The binder covered a mixed surface of helix, strand and loop on UPF0235 protein BSF38_05533 from Planctomycetota, where aliphatic side chains lay among arginines and glutamates. All structures and effects on binding described here were predicted by computation, not measured.

Target sequence: MIELTQAKNGVIVPVNAQPGARRNAIVGERAGAIRVAVTAAPDKGKANAAILELLAEALECRPSEIGLVSGETARQKRVLLVGLTVDEAARRIARALPASEPSSPAAGSS

Starting minibinder, 74 residues: QRKFTEKEIEEMRIMFFVLQSEYNKKFEKKGIKISIEKAYSIFMFFVRKIKKPGEIEKVYEEYKKFLEKILKNN

Predicted structure:
Amino acid sequence: MIELTQAKNGVIVPVNAQPGARRNAIVGERAGAIRVAVTAAPDKGKANAAILELLAEALECRPSEIGLVSGETARQKRVLLVGLTVDEAARRIARALPASEPSSPAAGSS
Amino acid sequence: QRKFTEKEIEEMRIMFFVLQSEYNKKFEKKGIKISIEKAYSIFMFFVRKIKKPGEIEKVYEEYKKFLEKILKNN
Repeated sequence: MIELTQAKNGVIVPVNAQPGARRNAIVGERAGAIRVAVTAAPDKGKANAAILELLAEALECRPSEIGLVSGETARQKRVLLVGLTVDEAARRIARALPASEPSSPAAGSS
Repeated sequence: QRKFTEKEIEEMRIMFFVLQSEYNKKFEKKGIKISIEKAYSIFMFFVRKIKKPGEIEKVYEEYKKFLEKILKNN
């Protein structure tokens, strides 16, 4: 379960960057955060730009409506989605996460 | 000069993105393009002038005036 935070006119999404990947991708969820694999080192510009671009596309946000608000040089980052509610952000995140067994799917169906 | 805490920086970034998103809609209608990185560095130029947290609302007003000037000059 992703731990979303309501902010003024937006939603804060916790993100964990995983460096050294072969390609940029949303790879799952861990400890309430979206896990994002990135090819670049997680130091600054290139990794952060790749994360924001990937999330904007996956969460159907305009580039101007998504921004890094903390964790610029850290693997644990906080990203703002401007103009979304927690419920809408949660729905978009659920669609964007890889098809796998999240923490409580119904057993035996699919 | 006072260092900002990580929480204070996060709060300023939230307000920056909210303000910039509002104006970017207006810029888009006029065909004006400003990168978010350039806009943020200009915003931080205003922020570096404050010495007390109470001055931050003045900074938001000054930055908003700067954005309005861009709309009027294009």

On binder helix 1, Glu10, Arg13, Ile14 and Phe17 surrounded target Val69, while Glu10, Arg13 and Glu28 formed salt bridges with target Arg78, Glu72 and Arg62, respectively. Each design was made from and compared with the template, the best sequence up to that point.

## Design 1

E10K+F17V+S21Y was expected to reduce affinity greatly. No reliable binding pose emerged. Lys10 reversed the charge that had paired with target Arg78, Val17 removed the ring lying against target Gly67 and Val69, and Tyr21 added bulk beside target Val82. Any of these could have contributed.

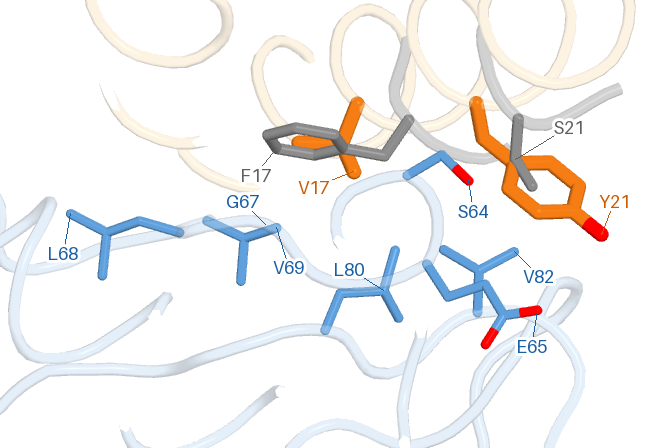
F17V and S21Y near target Gly67, Val69 and Val82, with old side chains gray, new ones orange and target residues blue. These views use one predicted model apiece and draw its polar contacts as dashes; the discussion ignores those that don't recur across predictions.

## Design 2

R13P+I14V+F17V brought a large reduction in expected affinity, and the binder could not be placed with confidence. All three original side chains had rested on target Val69. Proline also removed the charge facing target Glu72 and, lacking a backbone amide hydrogen, may have disrupted helix 1.

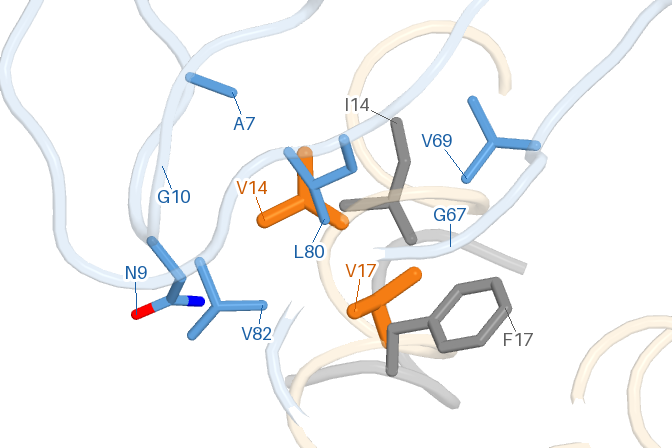
I14V and F17V near target Gly67, Val69 and Leu80.

## Design 3

V18G+I56V was expected to enhance affinity and became the template. Binder Val18 had pressed against target Asn9, which Gly18 only grazed. The pose shifted, and binder Phe17 left target Val69 for Glu65, Ile66 and Val82. Position 56, in helix 3, made no lasting contact, so the room freed at 18 plausibly allowed the shift, although neither replacement was tested alone.

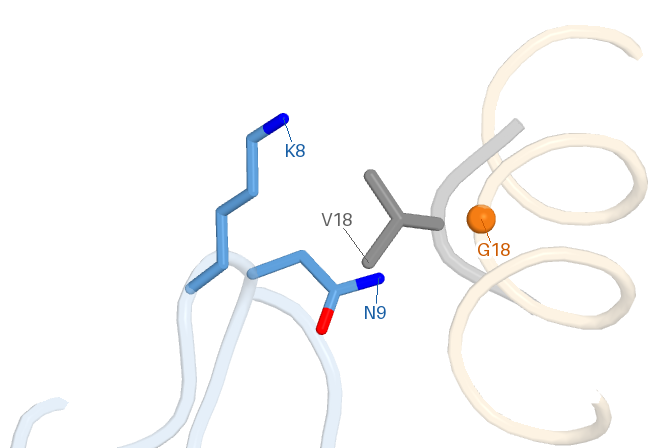
V18G beside target Lys8 and Asn9.

## Design 4

With S21Y+E37K+F43Y, expected affinity was reduced. Tyr21 stayed against target Val82. In helix 2, Lys37 removed a like-charge pairing with target Glu53 but loosened contact with Ala49, and Tyr43 hydrogen-bonded to the backbone of target Leu68. These partly favorable changes did not clearly explain the loss.

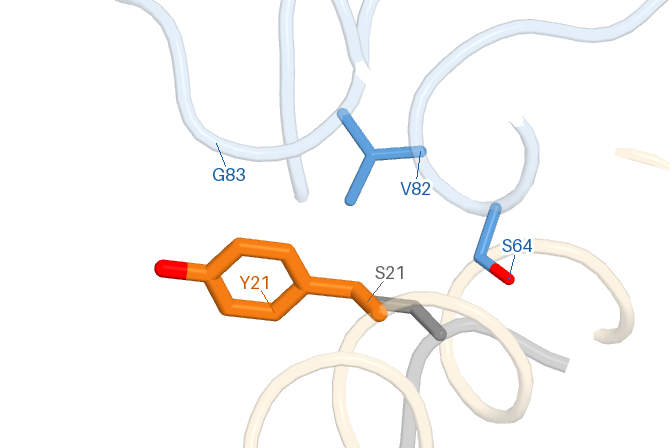
S21Y near target Ser64 and Val82.

## Design 5

I36W was expected to reduce affinity sharply. Ile36, in binder helix 2, had nestled among target Leu52, Glu53 and Pro63. Tryptophan gave no dependable pose, suggesting that its rigid indole was too large for this site.

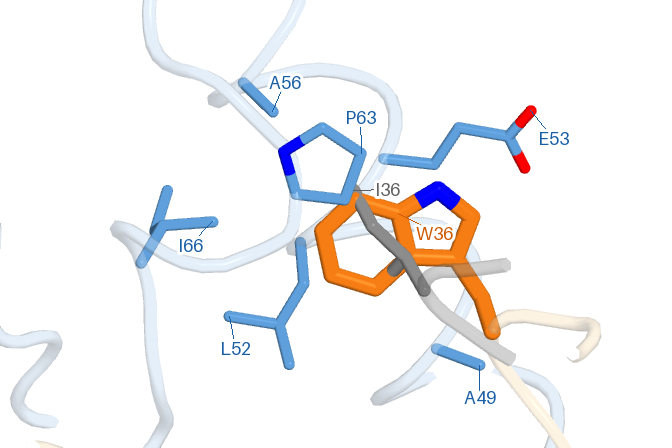
I36W among target Leu52, Glu53 and Pro63.

## Design 6

N24I+E37P+V47A enhanced expected affinity and was carried forward. Ile24 gave up the asparagine's hydrogen bond to target Ser64 but lay against both Ser64 and the nonpolar ring of Pro63. Pro37 contacted target Ala49 and Glu53 without the former negative charge, while position 47 remained out of steady contact. Better packing and less repulsion may both have helped.

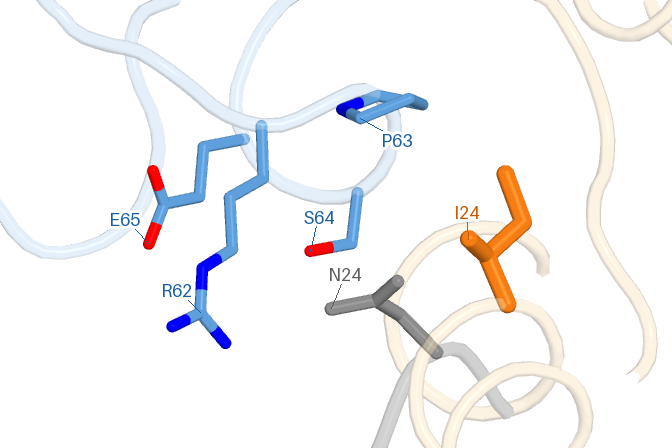
N24I beside target Pro63 and Ser64.

## Design 7

For I36A, a large reduction in affinity was expected. Ala36 reached target Pro63 but no longer Leu52 or Glu53, and binder Phe17 lost target Ser64, Glu65 and Ile66. Taken with the tryptophan result, this suggested a site suited to a medium-sized side chain.

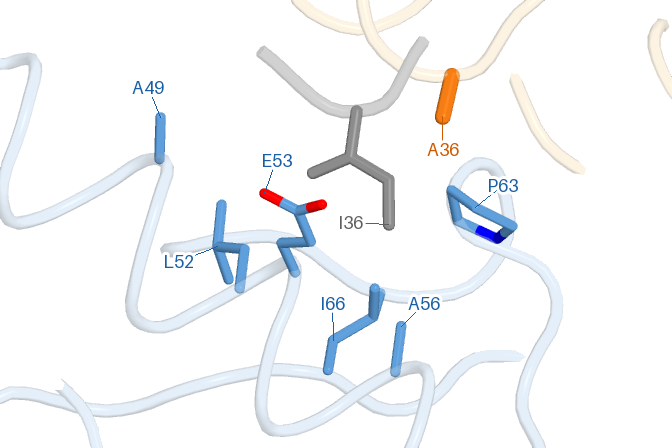
I36A among target Leu52, Glu53 and Pro63.

## Design 8

E10I+I14M was expected to reduce affinity. Ile10 lost the salt bridge to target Arg78 and the contact with Ser70, and only brushed Val69. Met14 preserved the isoleucine's contacts with target Val69 and Leu80, making the missing glutamate the likelier, though unproven, cause.

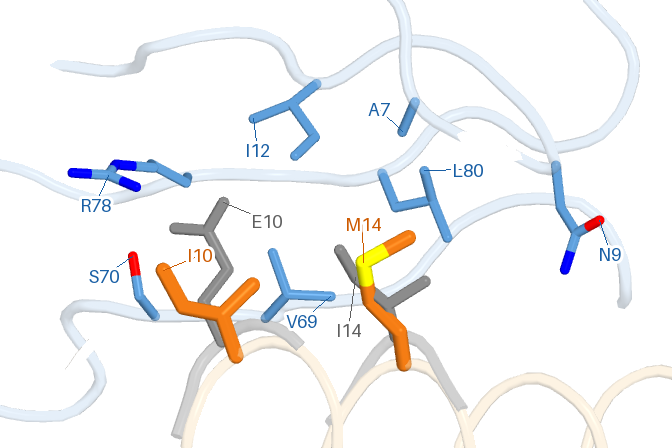
E10I and I14M near target Val69, Arg78 and Leu80.

## Design 9

Expected affinity was greatly reduced by I24E+I50A. Glu24 gained a salt bridge to target Arg62 and a hydrogen bond to Ser64 but left Pro63. The pose shifted, returning binder Phe17 to target Val69 at the expense of Ser64, Glu65 and Ile66. Binder loop position 50 had no stable contact before or after. The new polar bonds apparently did not make up for the displaced packing.

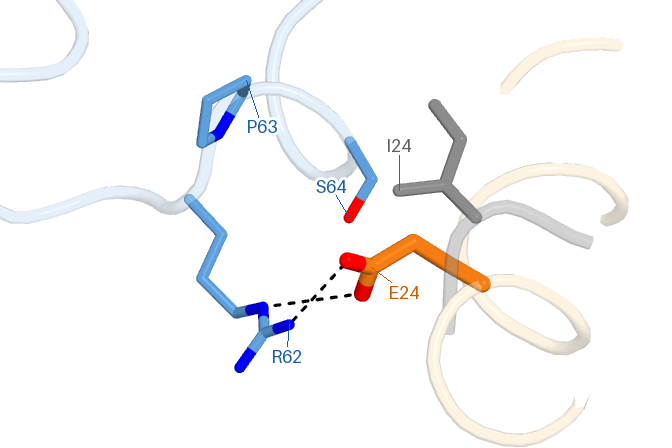
I24E beside target Arg62, Pro63 and Ser64.

## Design 10

M12L was expected to enhance affinity and joined the template. Neither side chain touched the target consistently, although binder Phe17 gained target Leu80 and released Glu65. The effect was presumably indirect, perhaps through the seating of helix 1, but the contacts did not establish a mechanism.

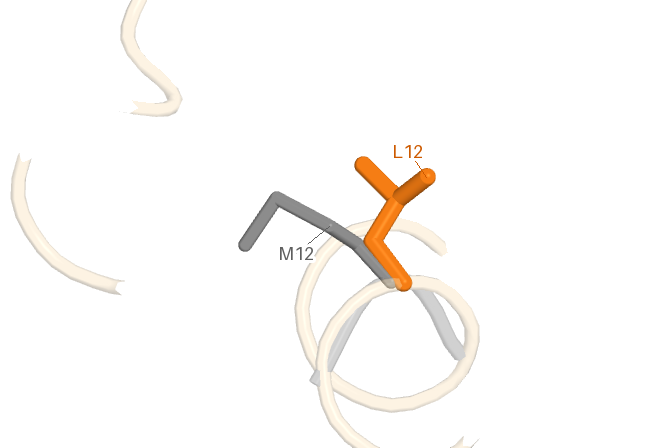
M12L, with no target residue close enough to be drawn.

## Design 11

I36K strongly reduced expected affinity. Of the isoleucine's target partners, Leu52, Glu53, Ala56 and Pro63, lysine kept only Pro63, forming no salt bridge with Glu53. Binder Ile24, Pro37 and Tyr40 also lost packing. A flexible, charged side chain seemed a poor substitute for compact hydrocarbon here.

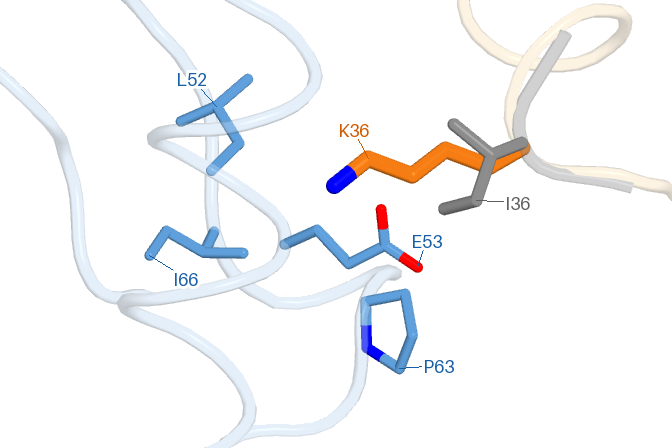
I36K near target Leu52, Glu53 and Pro63, with the old binder laid onto the new pose.

## Design 12

F43L was expected to reduce affinity. Binder Phe43 had only skimmed target Leu68, and leucine made no persistent contact. Elsewhere, binder Ile14 lost target Ile12, and binder Phe17 exchanged target Ser64 for Glu65. The ring may therefore have helped to position other interface residues.

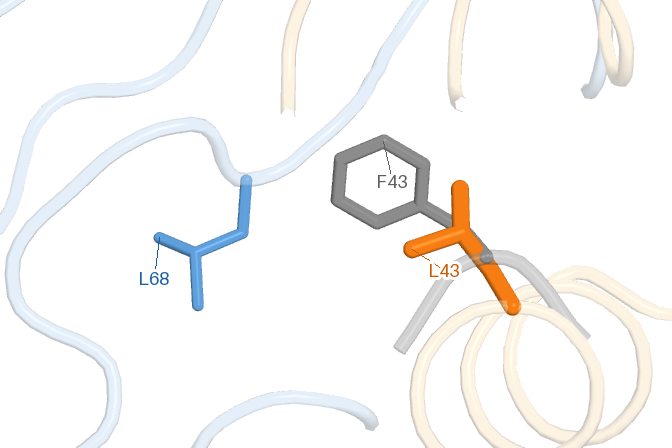
F43L beside target Leu68.

## Design 13

A steep reduction in affinity was expected from R13V. Valine still touched target Val69 but could not form the salt bridge to Glu72, and binder Glu10 and Ile14 lost packing. Binder Arg48 paired with target Glu72 instead, apparently without replacing what the long, charged Arg13 had supplied.

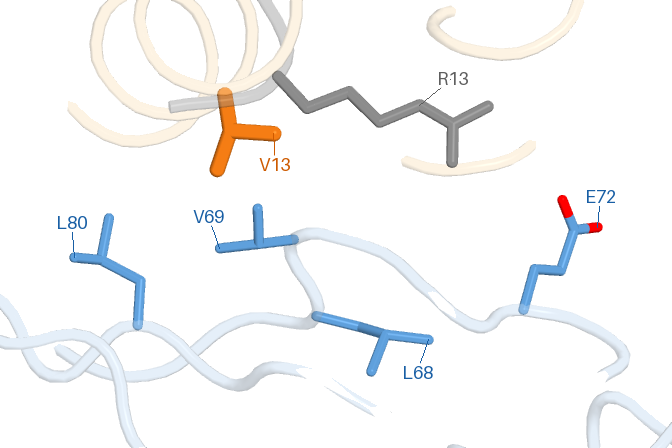
R13V near target Val69 and Glu72.

## Design 14

E10S+F17T+Y40W was expected to reduce affinity greatly. Ser10 lost the bridge to target Arg78, and Thr17 retained only target Leu80 from the phenylalanine's broad footprint. Trp40 stayed against target Asn48, Leu52 and Leu68 but lost Gly45 and the tyrosine's hydrogen bond to Asn48. The cost of each loss could not be separated.

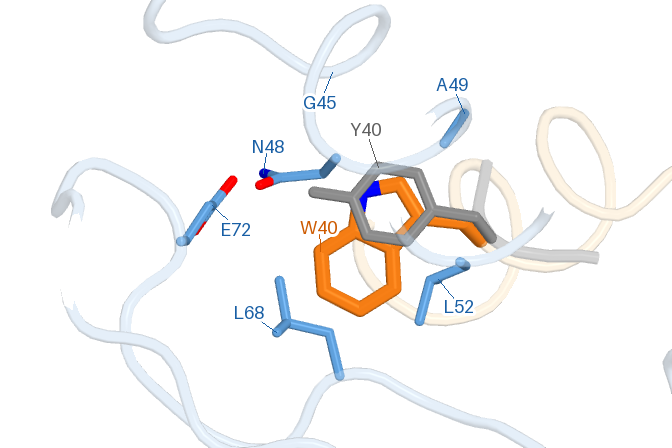
Y40W near target Gly45, Asn48, Leu52 and Leu68.

## Design 15

F17N+I24S severely reduced expected affinity, leaving no credible pose. Binder Phe17 had spanned target Ser64, Ile66, Gly67, Leu80 and Val82, and binder Ile24 had covered target Pro63 and Ser64. Smaller polar side chains probably could not bury this largely nonpolar surface.

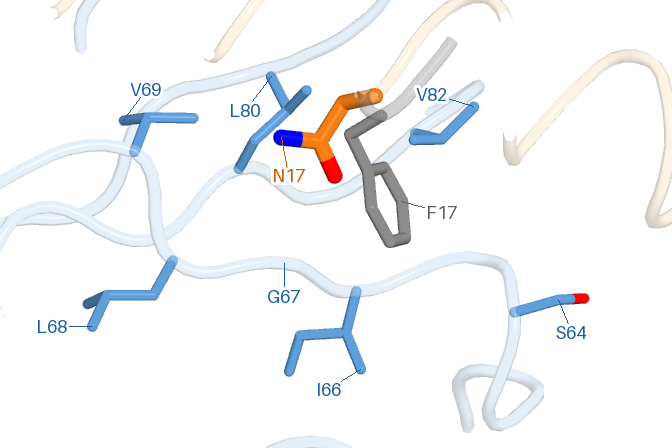
F17N near target Ile66, Gly67, Leu80 and Val82.

## Design 16

K25T was expected to reduce affinity. Both side chains made only glancing contact with target Ser64, and binder Phe17 added target Glu65, so the contacts offered no clear explanation. Threonine's lower helix propensity was one possibility.

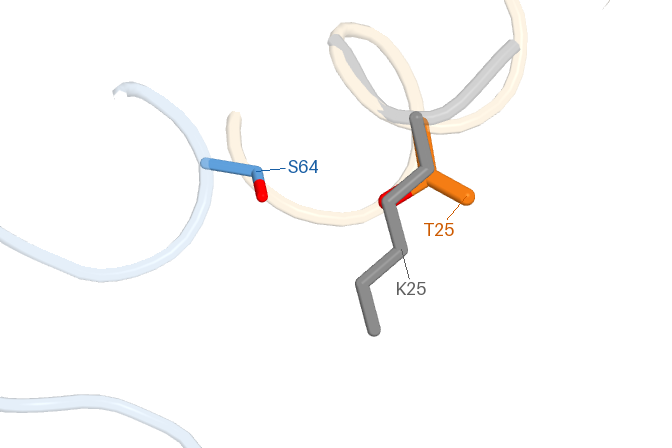
K25T beside target Ser64.

## Design 17

With E10D+I24V+E28D, affinity was expected to be much reduced. Asp10 kept the bridge to target Arg78 but lost packing against Val69, Ser70 and Arg78. Val24 still met target Pro63 and Ser64, while Asp28 lost faint contacts with target Arg62 and Pro63. Each side chain was one carbon smaller, suggesting that reach mattered even with charge preserved.

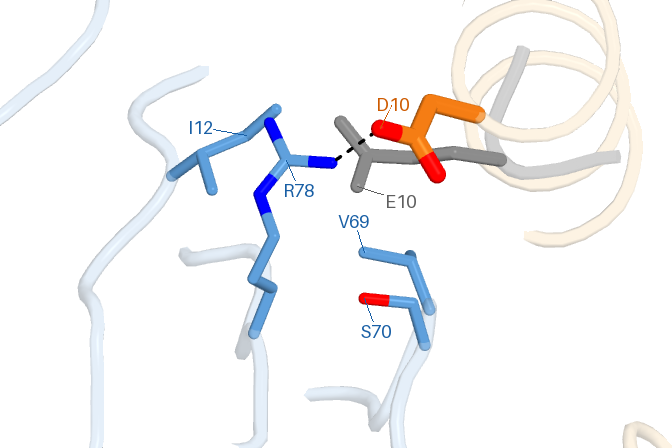
E10D near target Val69, Ser70 and Arg78.

## What the predictions favored

Design 10 was the best overall. It carried M12L+V18G+N24I+E37P+V47A+I56V, had a confidently modelled interface, and was expected to have greatly enhanced affinity relative to the start.

Final sequence: QRKFTEKEIEELRIMFFGLQSEYIKKFEKKGIKISIPKAYSIFMFFARKIKKPGEVEKVYEEYKKFLEKILKNN

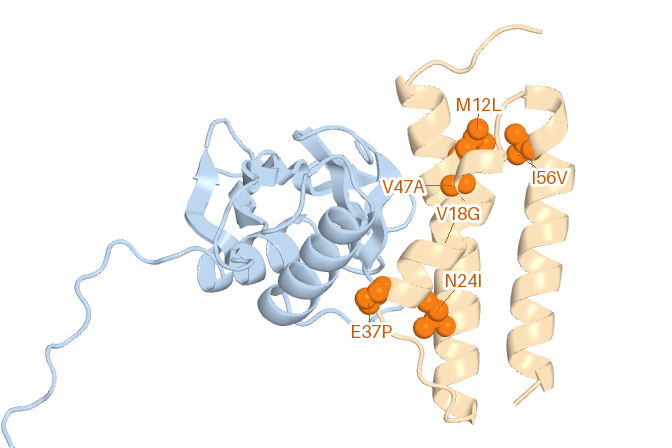
The final complex, with the target pale blue, the binder pale orange and side chains that differ from the start as orange spheres.

The predictions favored a hydrophobic center with charge pairs at its edge. Single replacements gave the clearest evidence for binder Ile36, medium-sized and aliphatic against target Leu52, Ala56 and Pro63, and for binder Arg13, paired with target Glu72. They also favored binder Leu12, Lys25 and Phe43, despite little or no direct contact.

Combined replacements pointed less firmly to aromatic Phe17 over the target strands, nonpolar Ile24 on target Pro63, long and acidic Glu10 at target Arg78, and hydrogen-bonding Tyr40 at target Asn48. A minimal residue at binder position 18 and an uncharged one at 37 accompanied predicted gains. The predictions disfavored a bulky, tiny or positively charged residue at 36, loss of the arginine at 13, and combinations that shrank position 17, made 24 polar or shortened the acid at 10.